# A minibinder against a nucleotidyl transferase domain

The target is a polymerase nucleotidyl transferase domain-containing protein from the Terrabacteria group, and the sequence used here may represent just one domain of it.

Target sequence: MEKRIRDELNILKDIIVDTVPVEQIFLFGSYINGTPHADSDLDIYVVIPENTDIREIDAMKLIHRAIRDKKTMPVDVIVSKRNKFNQRKSTPTIERQIAQEGLLLYG

The binding site spans helices, strands and loops, and mixes hydrophobic side chains with charges of both signs. A 93-residue minibinder lies across it.

Starting binder sequence: QIIYLQPIIEARRDEEGDRILEINVGRAAGPDAPPVPVDPDLSPLVLDLPYLRRSKIDKIGRAFREGAEQNGAVFPSVAEFRAQAEAAIRRLR

Computed backbone of the complex, before any changes:
């Protein structure tokens, strides 16, 4: 993985951790699986504690707002609470692919 | 024996008025049969519709397809997944 992308991910990780409670952050998608470069979005999956008082959608909005002026490329963020992530990763869902093949950035 | 998996996709407004797309997976008796959730207690993946790009829909569909095929199951193509998601979004109106 290029140094530029690694440096970007570290900056984004630090912002996300400072924005919402975080248990884990994964990178997934084209930068991990070597898929076509025409789709250059950074795909980020954030696992937050089950007892977090805000909705997953609200956490997504807060993160997007917090990273807006720092990111240098398109970033897609998905947020799930811990129990949902753990349940979904044991079924044939995107969370299983993330648990098996995703790059752990934090946790 | 052939295992068929299908997405279960709904677009709706939540209690706060946000437009969301909910995505789960179901098992079907055949490629065109209606799916039954593989786990009725599994909460769906939730996406914020106003910020949902077509490329993200395609990435999600590809991930589900790859996961299904890893387990020996048949899953719709990315184009069919996208069509189902778009149909669900149209029904929200």
């Amino acid at each position: 993985m290029e140094k530029r992308i690694r440096d970007e991910l570290n900056i984004l990780k630090d912002i996300i951790v400072d924005t919402v409670p975080v248990e884990q952050i994964f990178l997934f998608g084209s930068y991990i699986n070597g898929t076509p470069h025409a789709d250059s979005d950074l795909d980020i999956y954030v696992v937050i504690p089950e007892n977090t008082d805000i909705r997953e959608i609200d956490a997504m909005k807060l993160i997007h707002r917090a990273i807006r002026d720092k990111k240098t490329m398109p970033v897609d963020v998905i947020v799930s609470k811990r129990n949902k992530f753990n349940q979904r990763k044991s079924t044939p869902t995107i969370e299983r692919q993330i648990a098996q093949e995703g790059l752990l950035l934090y946790g | 024996q052939i295992i068929y998996l299908q997405p279960i996709i709904e677009a709706r407004r939540d209690e706060e008025g946000d437009r969301i797309l909910e995505i789960n997976v179901g098992r079907a008796a055949g490629p065109d049969a209606p799916p039954v959730p593989v786990d009725p207690d599994l909460s769906p993946l939730v996406l914020d519709l106003p910020y949902l790009r077509r490329s993200k829909i395609d990435k999600i569909g590809r991930a589900f397809r790859e996961g299904a095929e890893q387990n020996g199951a048949v899953f719709p193509s990315v184009a069919e997944f996208r069509a189902q998601a778009e149909a669900a979004i149209r029904r929200l109106r």

On the target, R55, I57 and K61 form one side of the site. The acidic D41, D43 and D76 make up a second region with I78, and a third runs from K84 and R88 through the P92 loop into the following helix.

Structures and binding changes alike are computed rather than measured, reflecting a model's assessment of each variant's interface. Every round makes one mutation in the running best binder and is judged against that design.

## The binder's helix and outlying loops

Round 1 makes N71D in the binder's first helix, where the asparagine only grazes target P92 and R96. The mutation is predicted to boost binding greatly, and the variant becomes the running best. D71 forms a salt bridge with target R96. Elsewhere, binder Y51 settles against target H64, and binder S55 and Q70 gain hydrogen bonds to target D41 and Q100 respectively, while binder L5 and L42 lose their packing with target P92 and T91. Aspartate is nearly the same shape as asparagine, so the likely source of the gain is a negative charge placed beside the arginine.

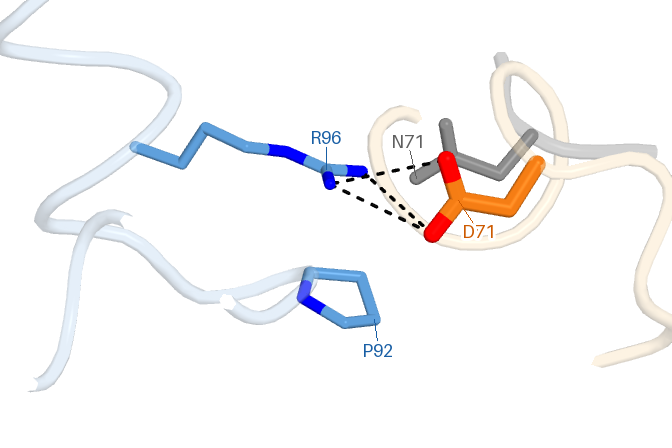
N71D is shown near target P92 and R96, with the old side chain in gray, the new one in orange and target residues in blue. The close-ups each come from a single predicted structure, whose polar contacts are dashed; the text goes by what most predictions agree on, which may be fewer bonds.

Round 2 tests G30S at a loop glycine that has no stable contact with the target. Predicted binding diminishes, so glycine stays. The serine finds no partner either, and binder I60 loses its packing against target I94. The contacts offer no clear explanation, although the loop may need a backbone shape that glycine adopts more easily.

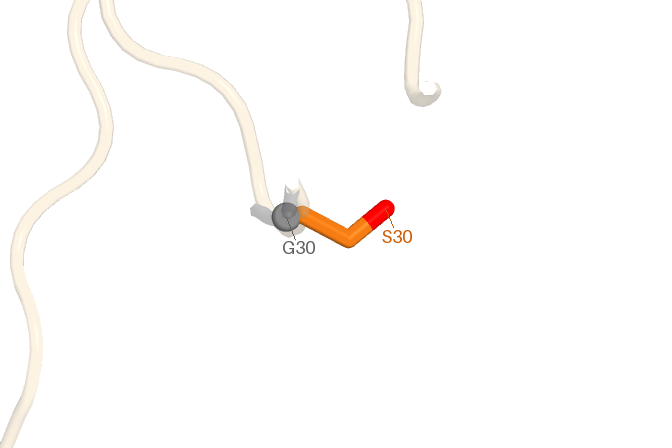
G30S is shown in the binder, with no target residue near enough to draw.

In round 3, D71A replaces the aspartate that pairs with target R96. This is predicted to diminish binding sharply, and D71 is retained. Alanine makes only glancing contact with the arginine. Hydrogen bonds from the binder's G67 backbone to target R96 and from binder Q70 to target Q100 disappear, although binder L5 returns to target P92. With both asparagine and alanine far behind aspartate, the charge appears to be what counts here.

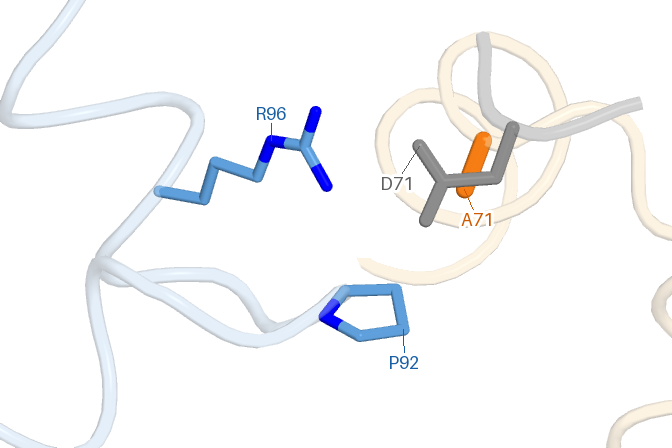
D71A is shown beside target P92 and R96.

Round 4 introduces P44S in a loop where the proline's backbone forms a hydrogen bond with target K84. Predicted binding is essentially unchanged, and the running best stands. Serine keeps the same bond, plausibly because a backbone interaction asks little of the side chain. Binder I60 again parts from target I94, which suggests that this loss alone does not account for the result of G30S.

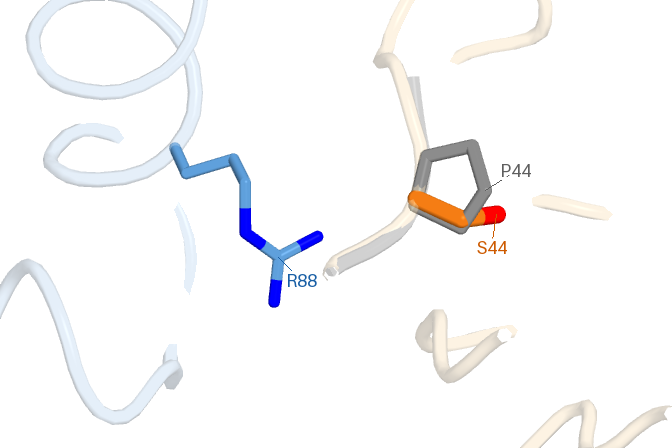
P44S is shown with target R88 nearby.

Round 5 returns to the helix with F64M, at a phenylalanine that rests against target T93 and I94. A large boost in binding is predicted, and M64 joins D71 in the running best. Methionine keeps only the T93 contact. Meanwhile binder A68 comes to rest on target P92 and binder R53 on target P74, while binder I60 leaves target I94 and binder Q70 loses its bond to target Q100. A flexible chain may let the helix seat more comfortably than a rigid ring does, but these exchanges do not by themselves explain so large a gain.

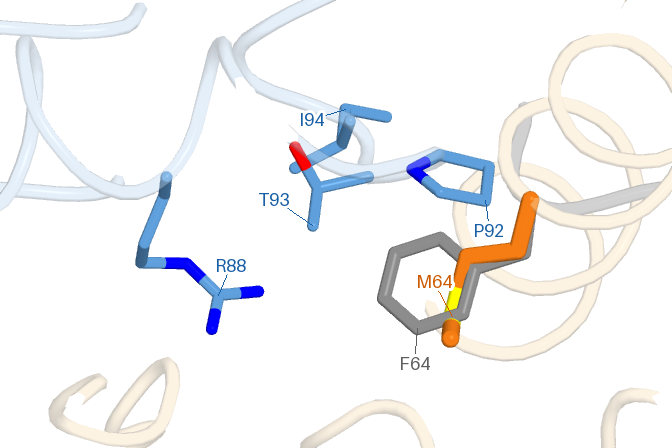
F64M is shown among target R88, P92, T93 and I94.

## The binder's strands and neighboring loops

Round 6 makes I20V, shortening a side chain in the second strand that lies against target I57. The prediction is for about the same binding, so isoleucine remains. Valine still reaches I57, though binder R53 slips off target P74. Both side chains are hydrophobic, beta-branched and well suited to a strand, which probably makes them interchangeable here.

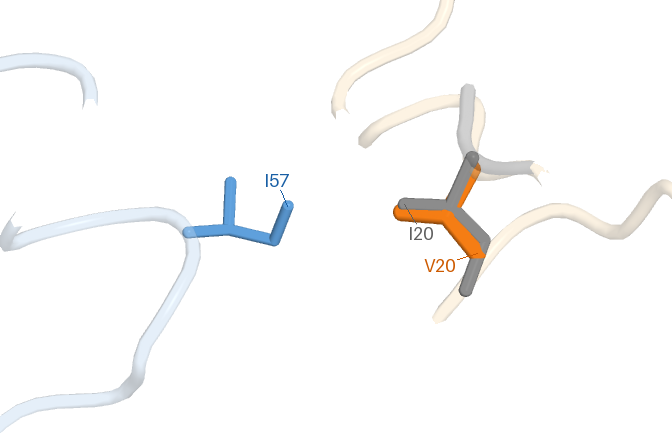
I20V is shown next to target I57.

In round 7, R53H alters a loop arginine that forms salt bridges with target D41 and D76 and lies along target P74 and D76. Computed binding holds steady, and the mutation is not carried forward. Histidine merely brushes D76, while the backbone of binder I23 gains a hydrogen bond to target R88. The lost salt bridges may be worth little overall, as often happens when charged groups could otherwise be surrounded by water.

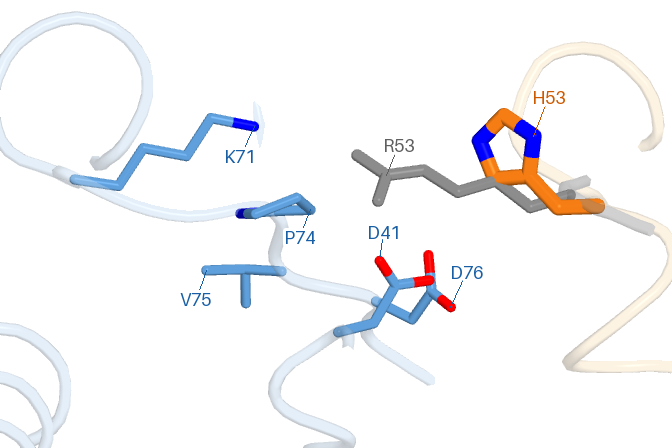
R53H is shown with target D41, K71, P74, V75 and D76.

Round 8 tries L42Y at a loop leucine nestled against target Q87 and R88. Binding is predicted to stay much as it is, and leucine is kept. Tyrosine contacts target R88 and T91 and forms a hydrogen bond with the latter. The bond between the binder's I23 backbone and target R88 appears again, and binder R53 leaves target P74. The larger residue seems to trade one set of contacts for another of similar value.

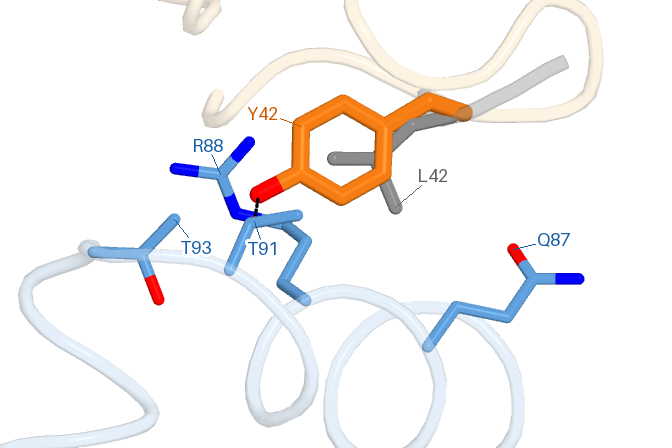
L42Y is shown beside target Q87, R88, T91 and T93.

Round 9 places L47R in the third strand, where leucine touches target I78. No appreciable change in binding is predicted, so the running best carries on. Arginine preserves that packing and adds a salt bridge to target D76. Binder K56 now pairs with target D41 and D43, giving up its hydrogen bond to the backbone of target V77, while binder S55 and R53 lose contacts with target D41 and P74 respectively. The new charge pairs may simply offset what they displace.

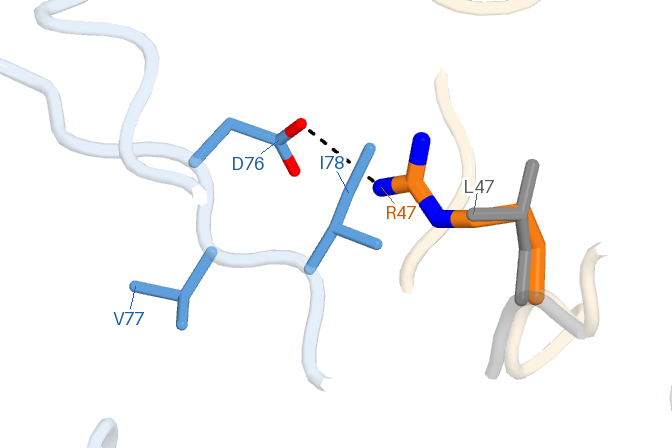
L47R is shown alongside target D76, V77 and I78.

Round 10, D14N, neutralizes a first-strand aspartate that forms a salt bridge with target R55. Modelled binding stays level, and D14 remains. Asparagine only skims target R55 and I57, but binder E16 takes up a salt bridge with R55, which may compensate. The binder's I23 backbone also bonds to target R88, while binder V46 and R53 lose their packing with target I57 and P74.

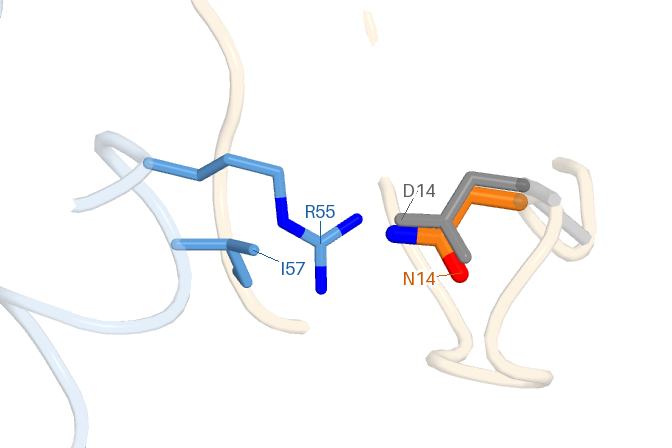
D14N is shown near target R55 and I57.

Round 11 makes Y51E at a loop tyrosine that, in the running best, has only faint contact with target H64 and D76. The mutation is predicted to be roughly neutral and is set aside. Glutamate has no lasting partner, and packing is lost between binder R53 and target P74 and between binder K56 and target I78. A tyrosine so loosely engaged presumably contributes little in the first place.

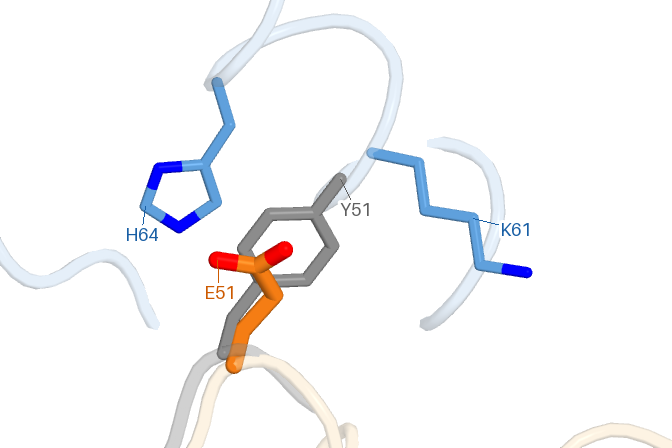
Y51E is shown with target K61 and H64.

## Around the target's acidic patch and its flanks

Round 12 tests K56L in the binder's first helix. The lysine lies against target D76 and I78 and donates a hydrogen bond to the backbone of target V77. The mutation is predicted to boost binding, and L56 enters the running best alongside M64 and D71. Leucine gives up the hydrogen bond but keeps both packing partners and adds target F28. Binder D48 also gains packing and a salt bridge with target K61, and binder K59 pairs with target D41. Despite the acids nearby, this spot probably favors a nonpolar group that can sit against F28 and I78 without the cost of stripping water from a charge.

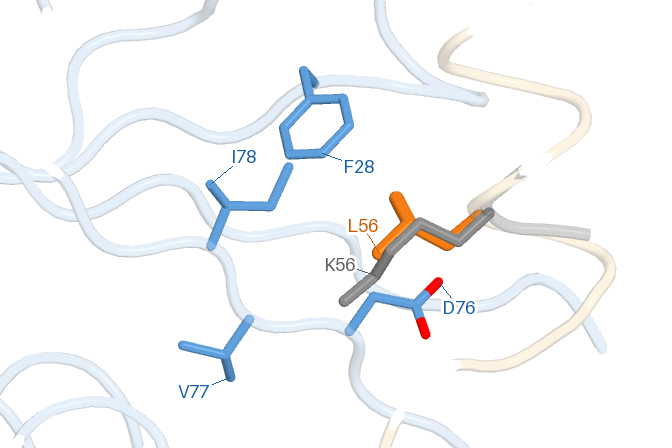
K56L is shown among target F28, D76, V77 and I78.

In round 13, N24S shortens a second-strand asparagine that is hydrogen-bonded to target R88. Predicted binding hardly moves, and asparagine stays. Serine makes no stable contact, and binder D48 loses its packing against target K61. The hydrogen bond seems dispensable, perhaps because binder L42 and S43 also engage R88.

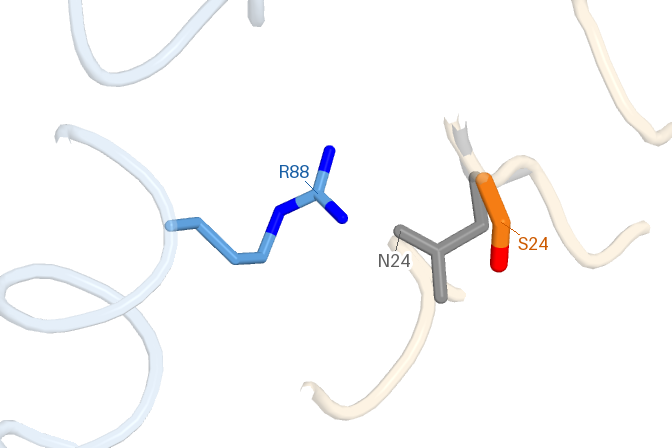
N24S is shown near target R88.

Round 14 introduces G67Y at a helix glycine that scarcely meets target P92 and R96. Binding is expected to remain about the same, so the mutation is not adopted. Tyrosine spreads across target P92, R96, Q97 and Q100 and forms a hydrogen bond with target E101. Binder L42 reaches target T91 and binder Q70 bonds to target R96, while binder E66 loses its bond to target Q97. There is evidently room for a ring in the model, but covering this largely polar surface may cost as much as it returns.

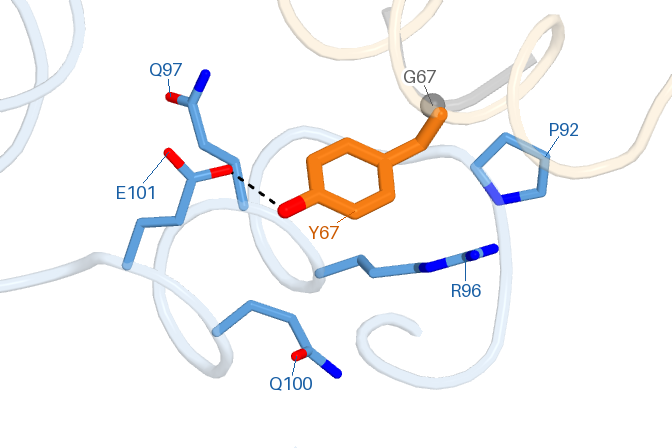
G67Y is shown with target P92, R96, Q97, Q100 and E101.

Round 15, D14G, removes the side chain that pairs with target R55. This leaves predicted binding about where it is, and the running best keeps its aspartate. Glycine has no persistent contact, and binder E16 again forms a salt bridge with R55, this time also approaching the like charge of target D58. Both substitutions at binder position 14 fit the idea that a neighboring acid can stand in.

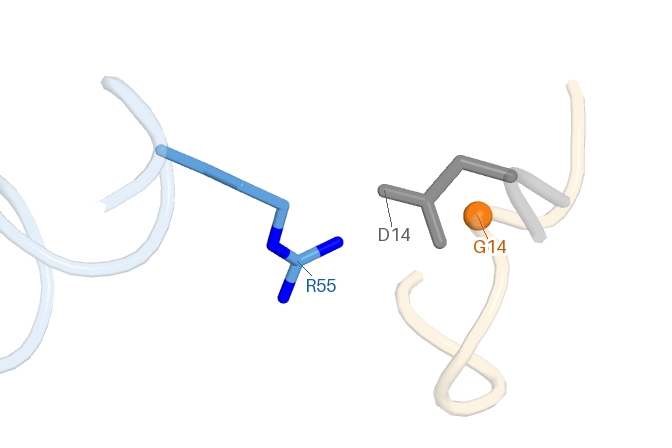
D14G is shown beside target R55.

Round 16 makes K59A at a helix lysine that forms salt bridges with target D41 and D43 and also presses against D43. Little difference in binding is predicted, and lysine is retained. Alanine sits just within reach of target F28, G29, D43 and I94, while binder D48 and A68 lose their packing with target K61 and P92. As with R53H, the attraction to these acids may be largely cancelled by the cost of dehydrating the charges.

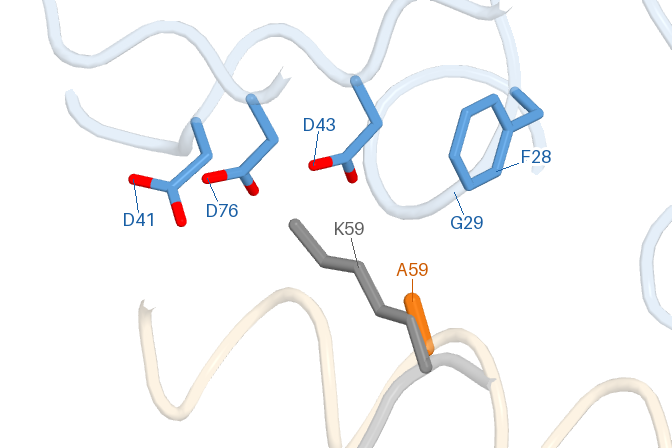
K59A is shown among target F28, G29, D41, D43 and D76.

Round 17 applies Y51E to the design that now carries L56, in which the tyrosine leans on target K61 and H64. Once again the predicted effect on binding is negligible, and tyrosine stays. Glutamate keeps contact with H64 alone, and binder D48 loses both its packing and its salt bridge with target K61. The same result in two backgrounds suggests that the aromatic ring is not essential, even when it appears well seated.

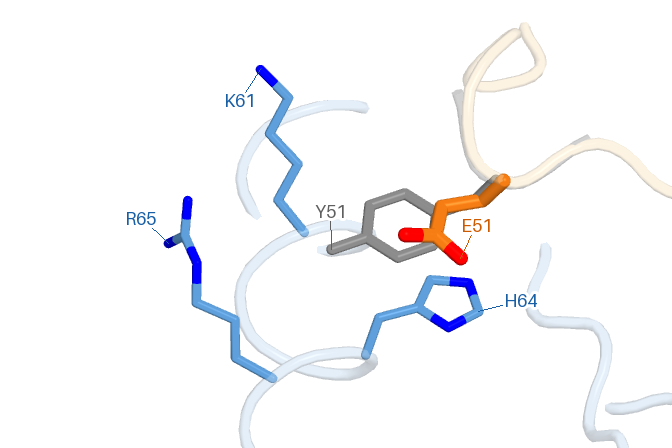
Y51E is shown near target K61, H64 and R65.

## The interface as a whole

The best design overall is K56L/F64M/N71D, the variant from round 12. It is predicted to bind far better than the starting design, and its interface is modelled with confidence.

Final binder sequence: QIIYLQPIIEARRDEEGDRILEINVGRAAGPDAPPVPVDPDLSPLVLDLPYLRRSLIDKIGRAMREGAEQDGAVFPSVAEFRAQAEAAIRRLR

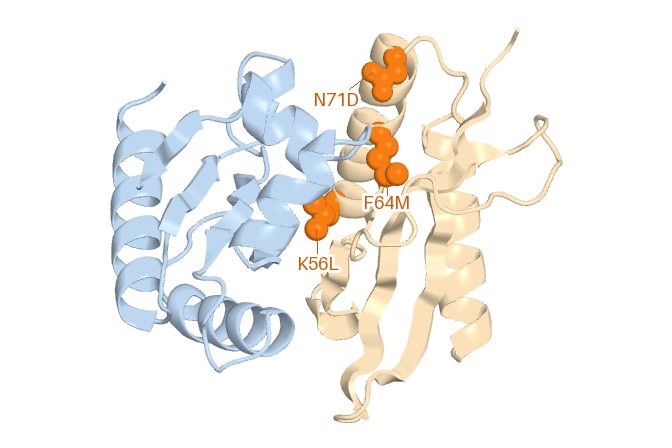
The whole final complex is shown with the target in pale blue, the binder in pale orange and the side chains that differ from the start as orange spheres.

The predictions favor three features, all on the binder's first helix. Position 71 does best with a negative charge facing target R96, where aspartate far outperforms asparagine and alanine. Position 64 strongly prefers flexible methionine to phenylalanine near target T93 and I94. That benefit may be indirect, since M64 has no firm target contact in the final model, whereas binder A63 and A68 sit against target I94 and P92. Position 56 gains more moderately from a hydrophobic leucine in place of lysine, against target F28 and I78.

Around these positions, binder I20, V46 and D48 cover target I57, binder L47 meets target I78, and the binder loop from L42 to P44 holds target K84 and R88, partly through its backbone. Binder acids face target R55 and K61, and binder R53 and K59 face the target's acidic patch. The substitutions tried in these supporting regions are tolerated singly, which does not show that several contacts could be removed together.

The predictions argue against neutralizing binder D71, replacing binder G30 with serine, or returning to phenylalanine at 64 or lysine at 56. They also give no reward for the extra contacts made by tyrosine at binder position 42 or 67, or by arginine at 47. What they favor for this target is a helix that offers an acid to R96, a pliable side chain near the P92 loop and a nonpolar one to F28 and I78.